# Designing a minibinder against NusB

The target is antitermination protein NusB from the Bacteroidota/Chlorobiota group.

Target sequence: MKKEKPLVNFEYILQKFPGKGGWTYVEIPEVFQNKNNPFGWVKVKGSIDDFELNQYKLMPMGNGKLFLPVKAEIRKKIKKEKGDYVKVILYTDDSSLKIPQEIIECFKNEPKITYTTFLSFTEGQKKSYLDWIYQAKSDETKANRILTMMDRLQKGLRLHDKNATD

Starting binder sequence: MKEKKIFREKRYLRRKLVVLLRILARNDPRESYKDIVNRNYNIFKIFTPEELLEILKKAFKNKPEKFEKLVKAIEEVIKKQ

Structure prediction before any mutation:
Amino acid sequence: MKKEKPLVNFEYILQKFPGKGGWTYVEIPEVFQNKNNPFGWVKVKGSIDDFELNQYKLMPMGNGKLFLPVKAEIRKKIKKEKGDYVKVILYTDDSSLKIPQEIIECFKNEPKITYTTFLSFTEGQKKSYLDWIYQAKSDETKANRILTMMDRLQKGLRLHDKNATD
Amino acid sequence: MKEKKIFREKRYLRRKLVVLLRILARNDPRESYKDIVNRNYNIFKIFTPEELLEILKKAFKNKPEKFEKLVKAIEEVIKKQ
């Protein structure tokens, strides 16, 4: 099976920006800023050591280069800190979220407001619904969750609005 | 009021079965349609053959091969009853 070519697959040294509250990060000079968004970040997926990265962002450093923030949660799990080397493998996360075809077909059987509401949500809000649907253990539960989503979307509700959090 | 509740429940189950069929039809091609029907027979048996045909037409409007395979599988499962 052919593997997608990574943006980077290399060891980098963990650094920390000077000053209080500075980010712990690695500099990724091989990847260039995305001029098409307001902040220049680049969406990525992959890994840092054994820790899986999903929907991460390389952030601008201000000198034309990008950095990967390495949160405390990650550093605790990989047991590394400033001065340590980490293996970073990154791929472009060029997803817009892919809506499964069966969900698209189901929208066609619902009022049009259902689909337009779903499309108006952020990528994360859409993903929350889709993850919830597909983590169900049975196909019948998946179907129930799809119908629940359709009904909630007619009311403009995100997954966790009111009914999900109470 | 009781008649309206029964009508709403059957309409929901029809809507649910359309959704369920679409989920199942995207599944691993190694899973046979006969197995899908057997596993979910408790839902299929609620509907008459005519109602099932209409549900299948709705679920697979633009996918006649899947429609035909599922019709065959339903017929085979019912035959064993």

All structures and changes in binding described here are computer predictions, not laboratory measurements.

## Along the binder's first helix

Problem: Step 1 makes two replacements in the starting binder, Y12R and V18L. How does it fare?

Solution: The score is essentially unchanged, so the starting design stays. Position 12 trades packing against target L147 for a salt bridge to D151, and L18 rests on target N109, which V18 only grazes. Binder R22 gains a salt bridge but loses its hydrogen bonds. Gains and losses may cancel.

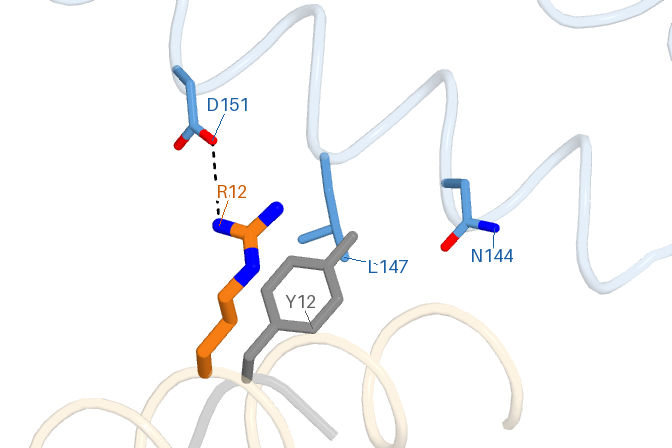
Y12R is shown near target N144, L147 and D151, with the old side chain gray, the new one orange and target residues blue. Here and below, any dashes link polar atoms that lie close in one sampled model; the text goes by what most predictions agree on, which may be fewer bonds.

Problem: What does K16S do in step 2?

Solution: It gives a poorer predicted binder and is dropped. K16 lies against target E140 and L147, forming a salt bridge with E140 and a hydrogen bond with N144. Serine is probably too short to span these partners, though the variant has no reliable pose to check.

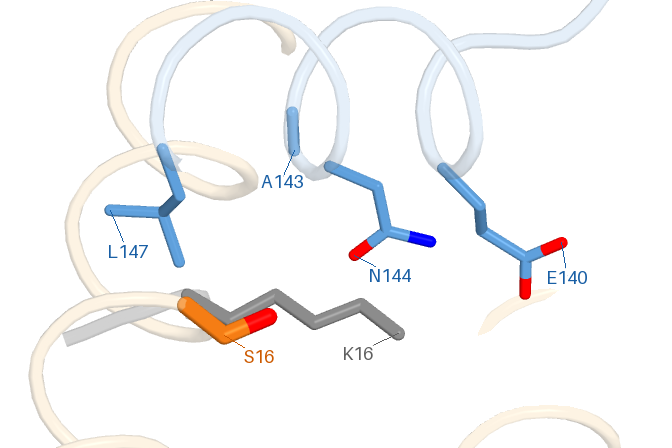
K16S is shown with target E140, A143, N144 and L147.

Problem: Step 3 combines R15K and I23R. What follows?

Solution: The variant is far inferior by the score, and neither replacement stays. R15 pairs with target E110 and D151 and leans on L147, while I23 packs against target K142, A143 and I146. Lysine may bridge two acids less well, and arginine puts charge on a largely nonpolar patch. The model cannot place this variant confidently, and either change could be responsible.

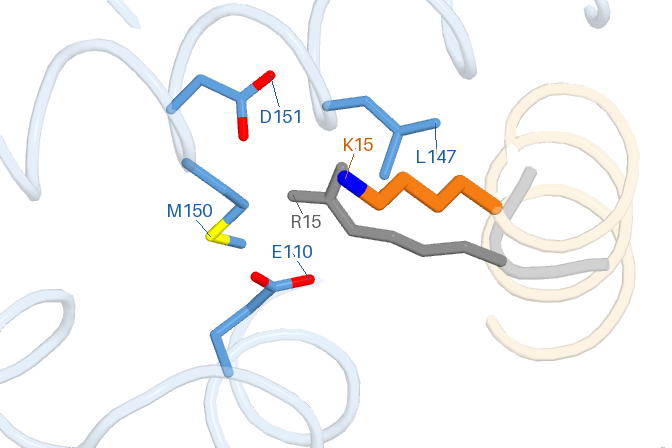
R15K is overlaid on the earlier pose beside target E110, L147, M150 and D151.

Problem: How do V19M and L20V fare together in step 4?

Solution: By the model, this design is less likely to bind, and it is set aside. V19 nestles among target C106, A143, I146 and L147, and L20 covers target D139 and A143. Methionine may crowd the first site, or valine may underfill the second. No dependable pose emerges to tell these possibilities apart.

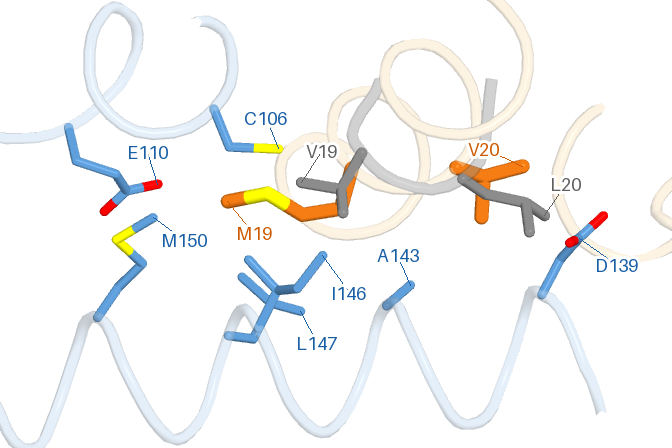
V19M and L20V are shown with target C106, D139, A143, I146 and L147.

Problem: Step 5 tries K16T. What happens?

Solution: The result is a much poorer predicted binder, with no trustworthy pose, so K16 stays. Like serine, threonine lacks lysine's reach toward target E140 and N144. Its branching near the backbone also suits a helix poorly, which may explain the larger drop.

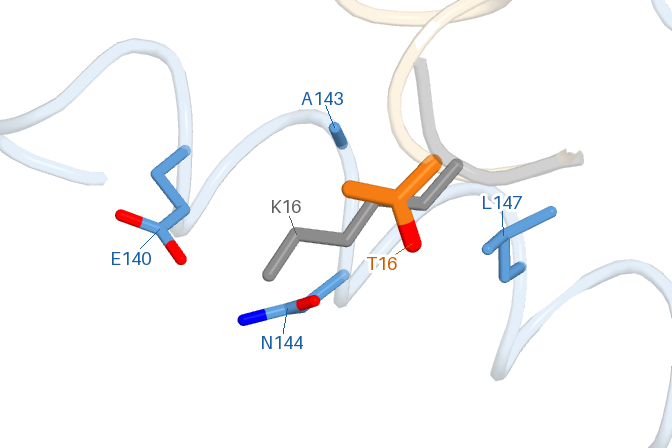
K16T is overlaid on the earlier pose beside target E140, A143, N144 and L147.

Problem: What is the effect of R26Q in step 6?

Solution: It is inferior by the score and is not kept. Glutamine still touches target E102, but it is smaller and offers that acid no positive charge. Elsewhere, binder R22 loses its hydrogen bond to target N109, and binder L24 leaves target D139. These losses may contribute to the drop.

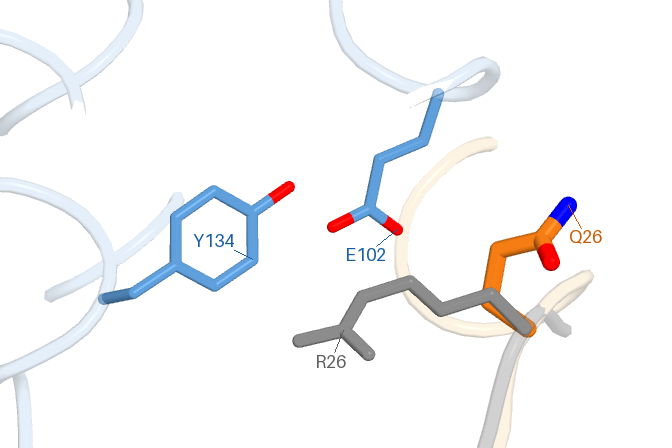
R26Q is shown with target E102 and Y134.

## The first and second helices

Problem: Step 7 pairs K16Y in the first helix with S32K in the second. How does it compare?

Solution: This is a better predicted binder and becomes the best design so far. Y16 gives up lysine's salt bridge and lies across target E140, A143 and N144. K32 forms a salt bridge with target D139, where serine had no lasting contact. Binder R39 and N40 gain a salt bridge and a hydrogen bond to target E140, although R22 loses contacts. The second helix seems better anchored, but neither replacement can be credited alone.

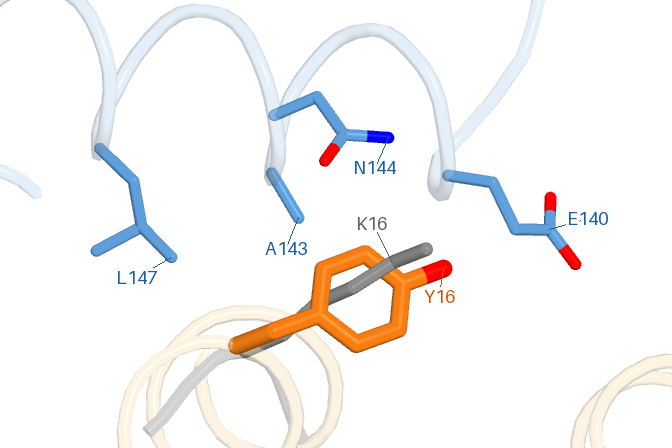
K16Y is shown with target E140, A143, N144 and L147.

Problem: Step 8 adds L20F and I36F to the step 7 design. What results?

Solution: Binding becomes less likely, by the model, and both are discarded. F20 retains leucine's contacts with target D139 and E140 and adds A143. In the second helix, I36 brushes the same two acids, whereas F36 makes no consistent contact. Several contacts appear elsewhere, so the contacts do not explain the decline.

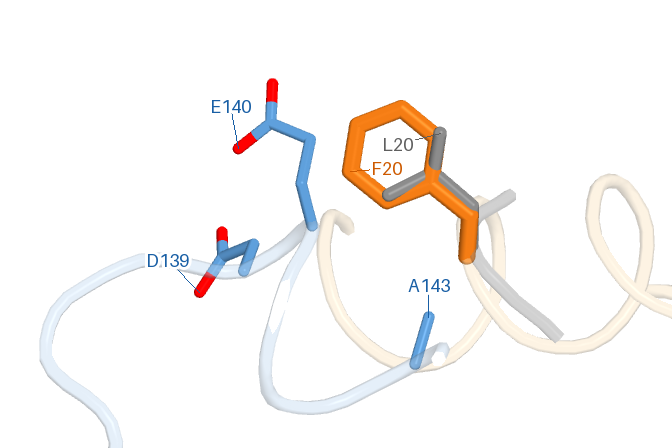
L20F is shown with target D139, E140 and A143.

Problem: What does Y16R do in step 9?

Solution: Arginine is inferior by the score, so Y16 remains. R16 touches target L147 instead of E140, A143 and N144, and binder Y12 loses a hydrogen bond to N144. Length and positive charge are apparently not enough here, and the flat ring probably covers this surface better.

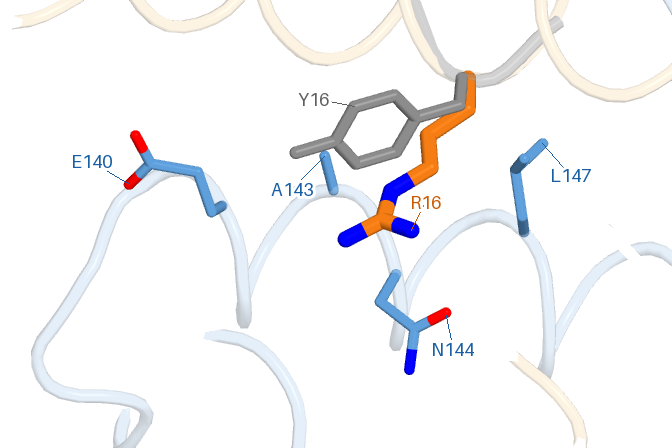
Y16R is shown with target E140, A143, N144 and L147.

## The first and third helices

Problem: Step 10 joins V19K in the first helix with K58L in the third. How does the pair do?

Solution: The design is far less likely to bind, by the model, and is dropped without a credible pose. V19 occupies the nonpolar patch of target C106, A143, I146 and L147, while K58 hardly reaches target N109. Burying a charge at position 19 is the likelier cause, though it is not tested alone.

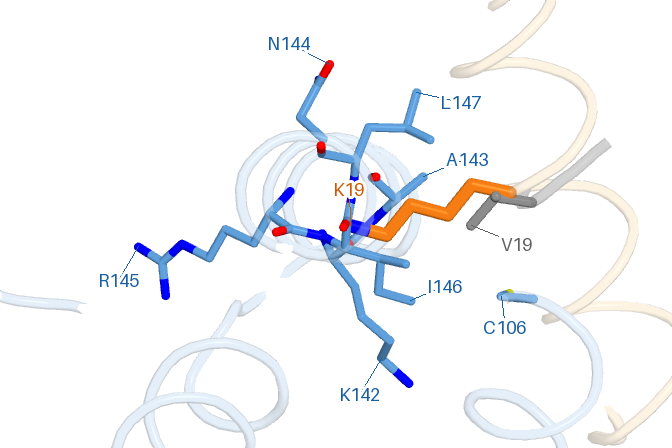
V19K is overlaid on the earlier pose beside target C106, A143, I146 and L147.

Problem: What happens with I23R alone in step 11?

Solution: It makes a far poorer predicted binder, so I23 stays. Isoleucine sits against target D139, K142 and A143. The arginine variant has no reliable pose, plausibly because its long, charged side chain fits badly beside K142. This replacement could also account for the drop in step 3.

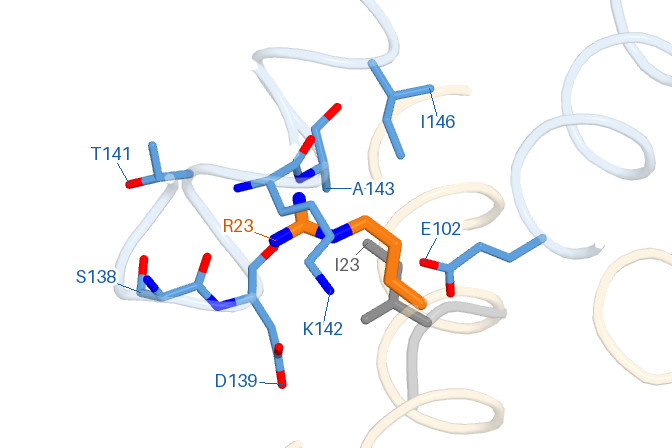
I23R is overlaid on the earlier pose beside target D139, K142, A143 and I146.

Problem: How does R26Y fare in step 12?

Solution: It is superior by the score and joins Y16 and K32 in the best design so far. Like arginine, tyrosine packs against target Q101 and E102. Hydrogen bonds form from binder R22 to target N109 and from binder loop residue N62 to target E105. Since neutral tyrosine helps and neutral glutamine hurts, a broad packing surface may matter more than charge here.

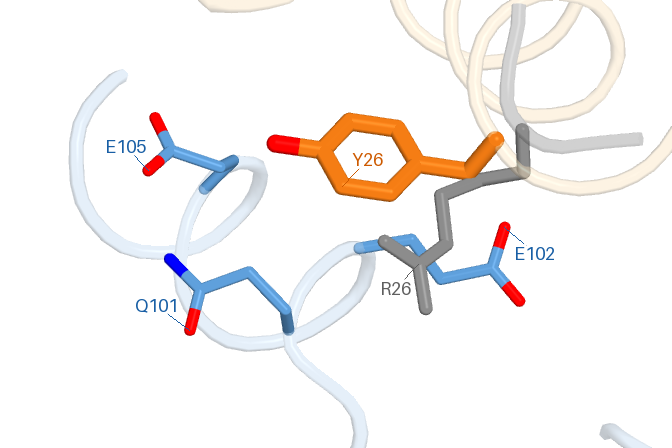
R26Y is shown with target Q101, E102 and E105.

## The first helix's target-facing side

Problem: Step 13 introduces R15L and L20I into the step 12 design. What is the outcome?

Solution: The pair is far inferior by the score and is not retained. Leucine at position 15 cannot make arginine's salt bridges to target E110 and D151. Isoleucine may also alter how position 20 fits against target D139, E140 and A143. The pose is uncertain, and the two effects cannot be separated.

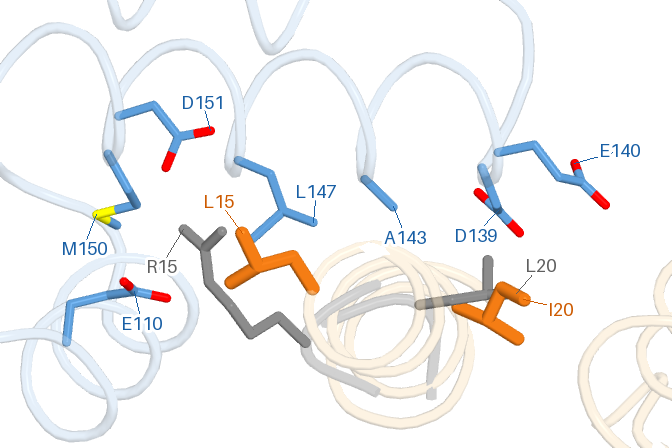
R15L and L20I are overlaid on the earlier pose beside target E110, D139, A143 and D151.

Problem: What does R15E do in step 14?

Solution: The model rates binding as much less likely, so R15 stays. Glutamate would put negative charge between target E110 and D151, presumably turning two attractions into repulsions. No convincing pose is found.

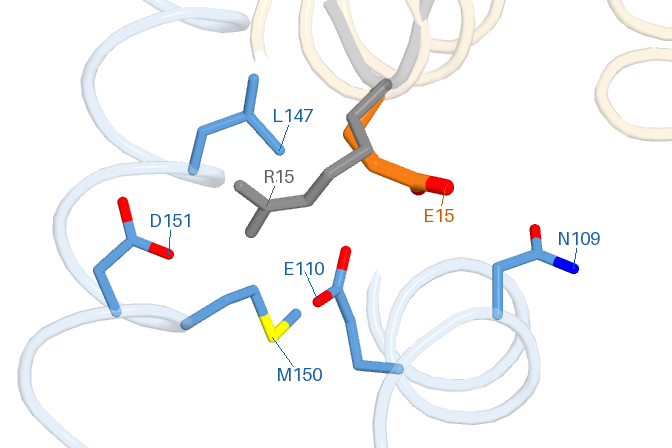
R15E is overlaid on the earlier pose beside target E110, L147 and D151.

Problem: Step 15 tests Y12V. How does it compare?

Solution: It is a much poorer predicted binder and is discarded. Y12 hydrogen-bonds to target N144 and rests on L147, whereas valine holds no steady contact. The binder shifts, and its R22 and N62 lose their hydrogen bonds to the target. Reach seems important, since the long arginine in step 1 is tolerated alongside V18L.

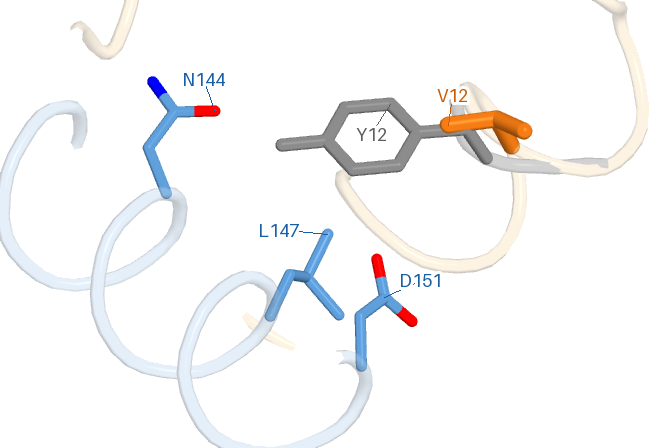
Y12V is shown with target N144, L147 and D151.

Problem: What do R22T and I23L do together in step 16?

Solution: They give a better predicted binder, and both are kept. T22 still touches target E102 and C106 but gives up arginine's contacts with E105 and N109. L23 keeps target K142 and A143, leaves D139, and adds E102 and I146. Binder V18 now meets target N109. The helix may sit more snugly, though each replacement's share is unknown.

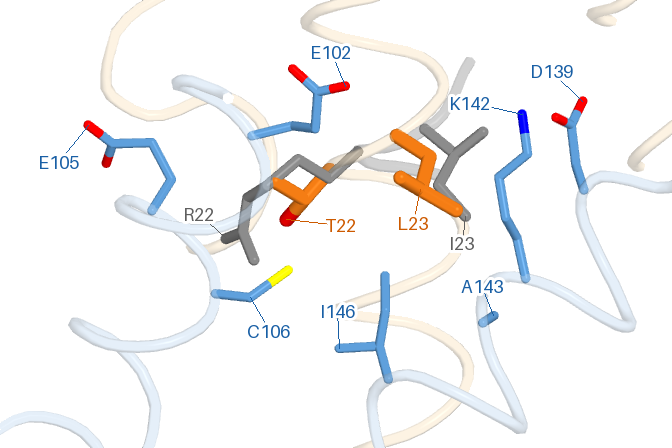
R22T and I23L are shown with target E102, C106, K142, A143 and I146.

## The whole interface

The best design overall carries K16Y, R22T, I23L, R26Y and S32K. It is far superior to the start by the score, and its interface is predicted with confidence.

Final binder sequence: MKEKKIFREKRYLRRYLVVLLTLLAYNDPREKYKDIVNRNYNIFKIFTPEELLEILKKAFKNKPEKFEKLVKAIEEVIKKQ

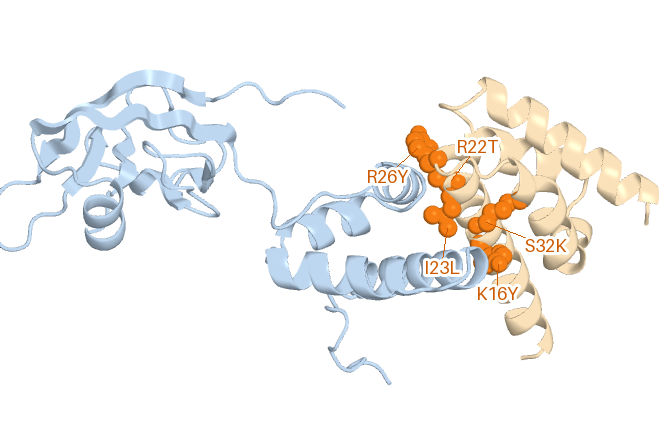
The final complex shows the target in pale blue and the binder in pale orange, with changed side chains as orange spheres.

The predictions favor a binder helix with a nonpolar center, where V19, L20 and L23 surround target A143 and V19 and L23 also reach I146. They favor a long side chain at position 12 by target L147, and arginine at 15 between target E110 and D151. Tyrosine suits position 16, over target A143 and N144, and position 26, over target Q101, E102 and E105. Threonine serves at 22, at least alongside L23. From the second helix, K32, R39 and N40 supply positive or polar partners for target D139 and E140.

The predictions disfavor short side chains at 12 and 16, arginine in place of Y16, glutamate at 15, arginine at 23 and glutamine at 26. Charge at 19 and departures from leucine at 20 also look risky, though these are tested only in pairs.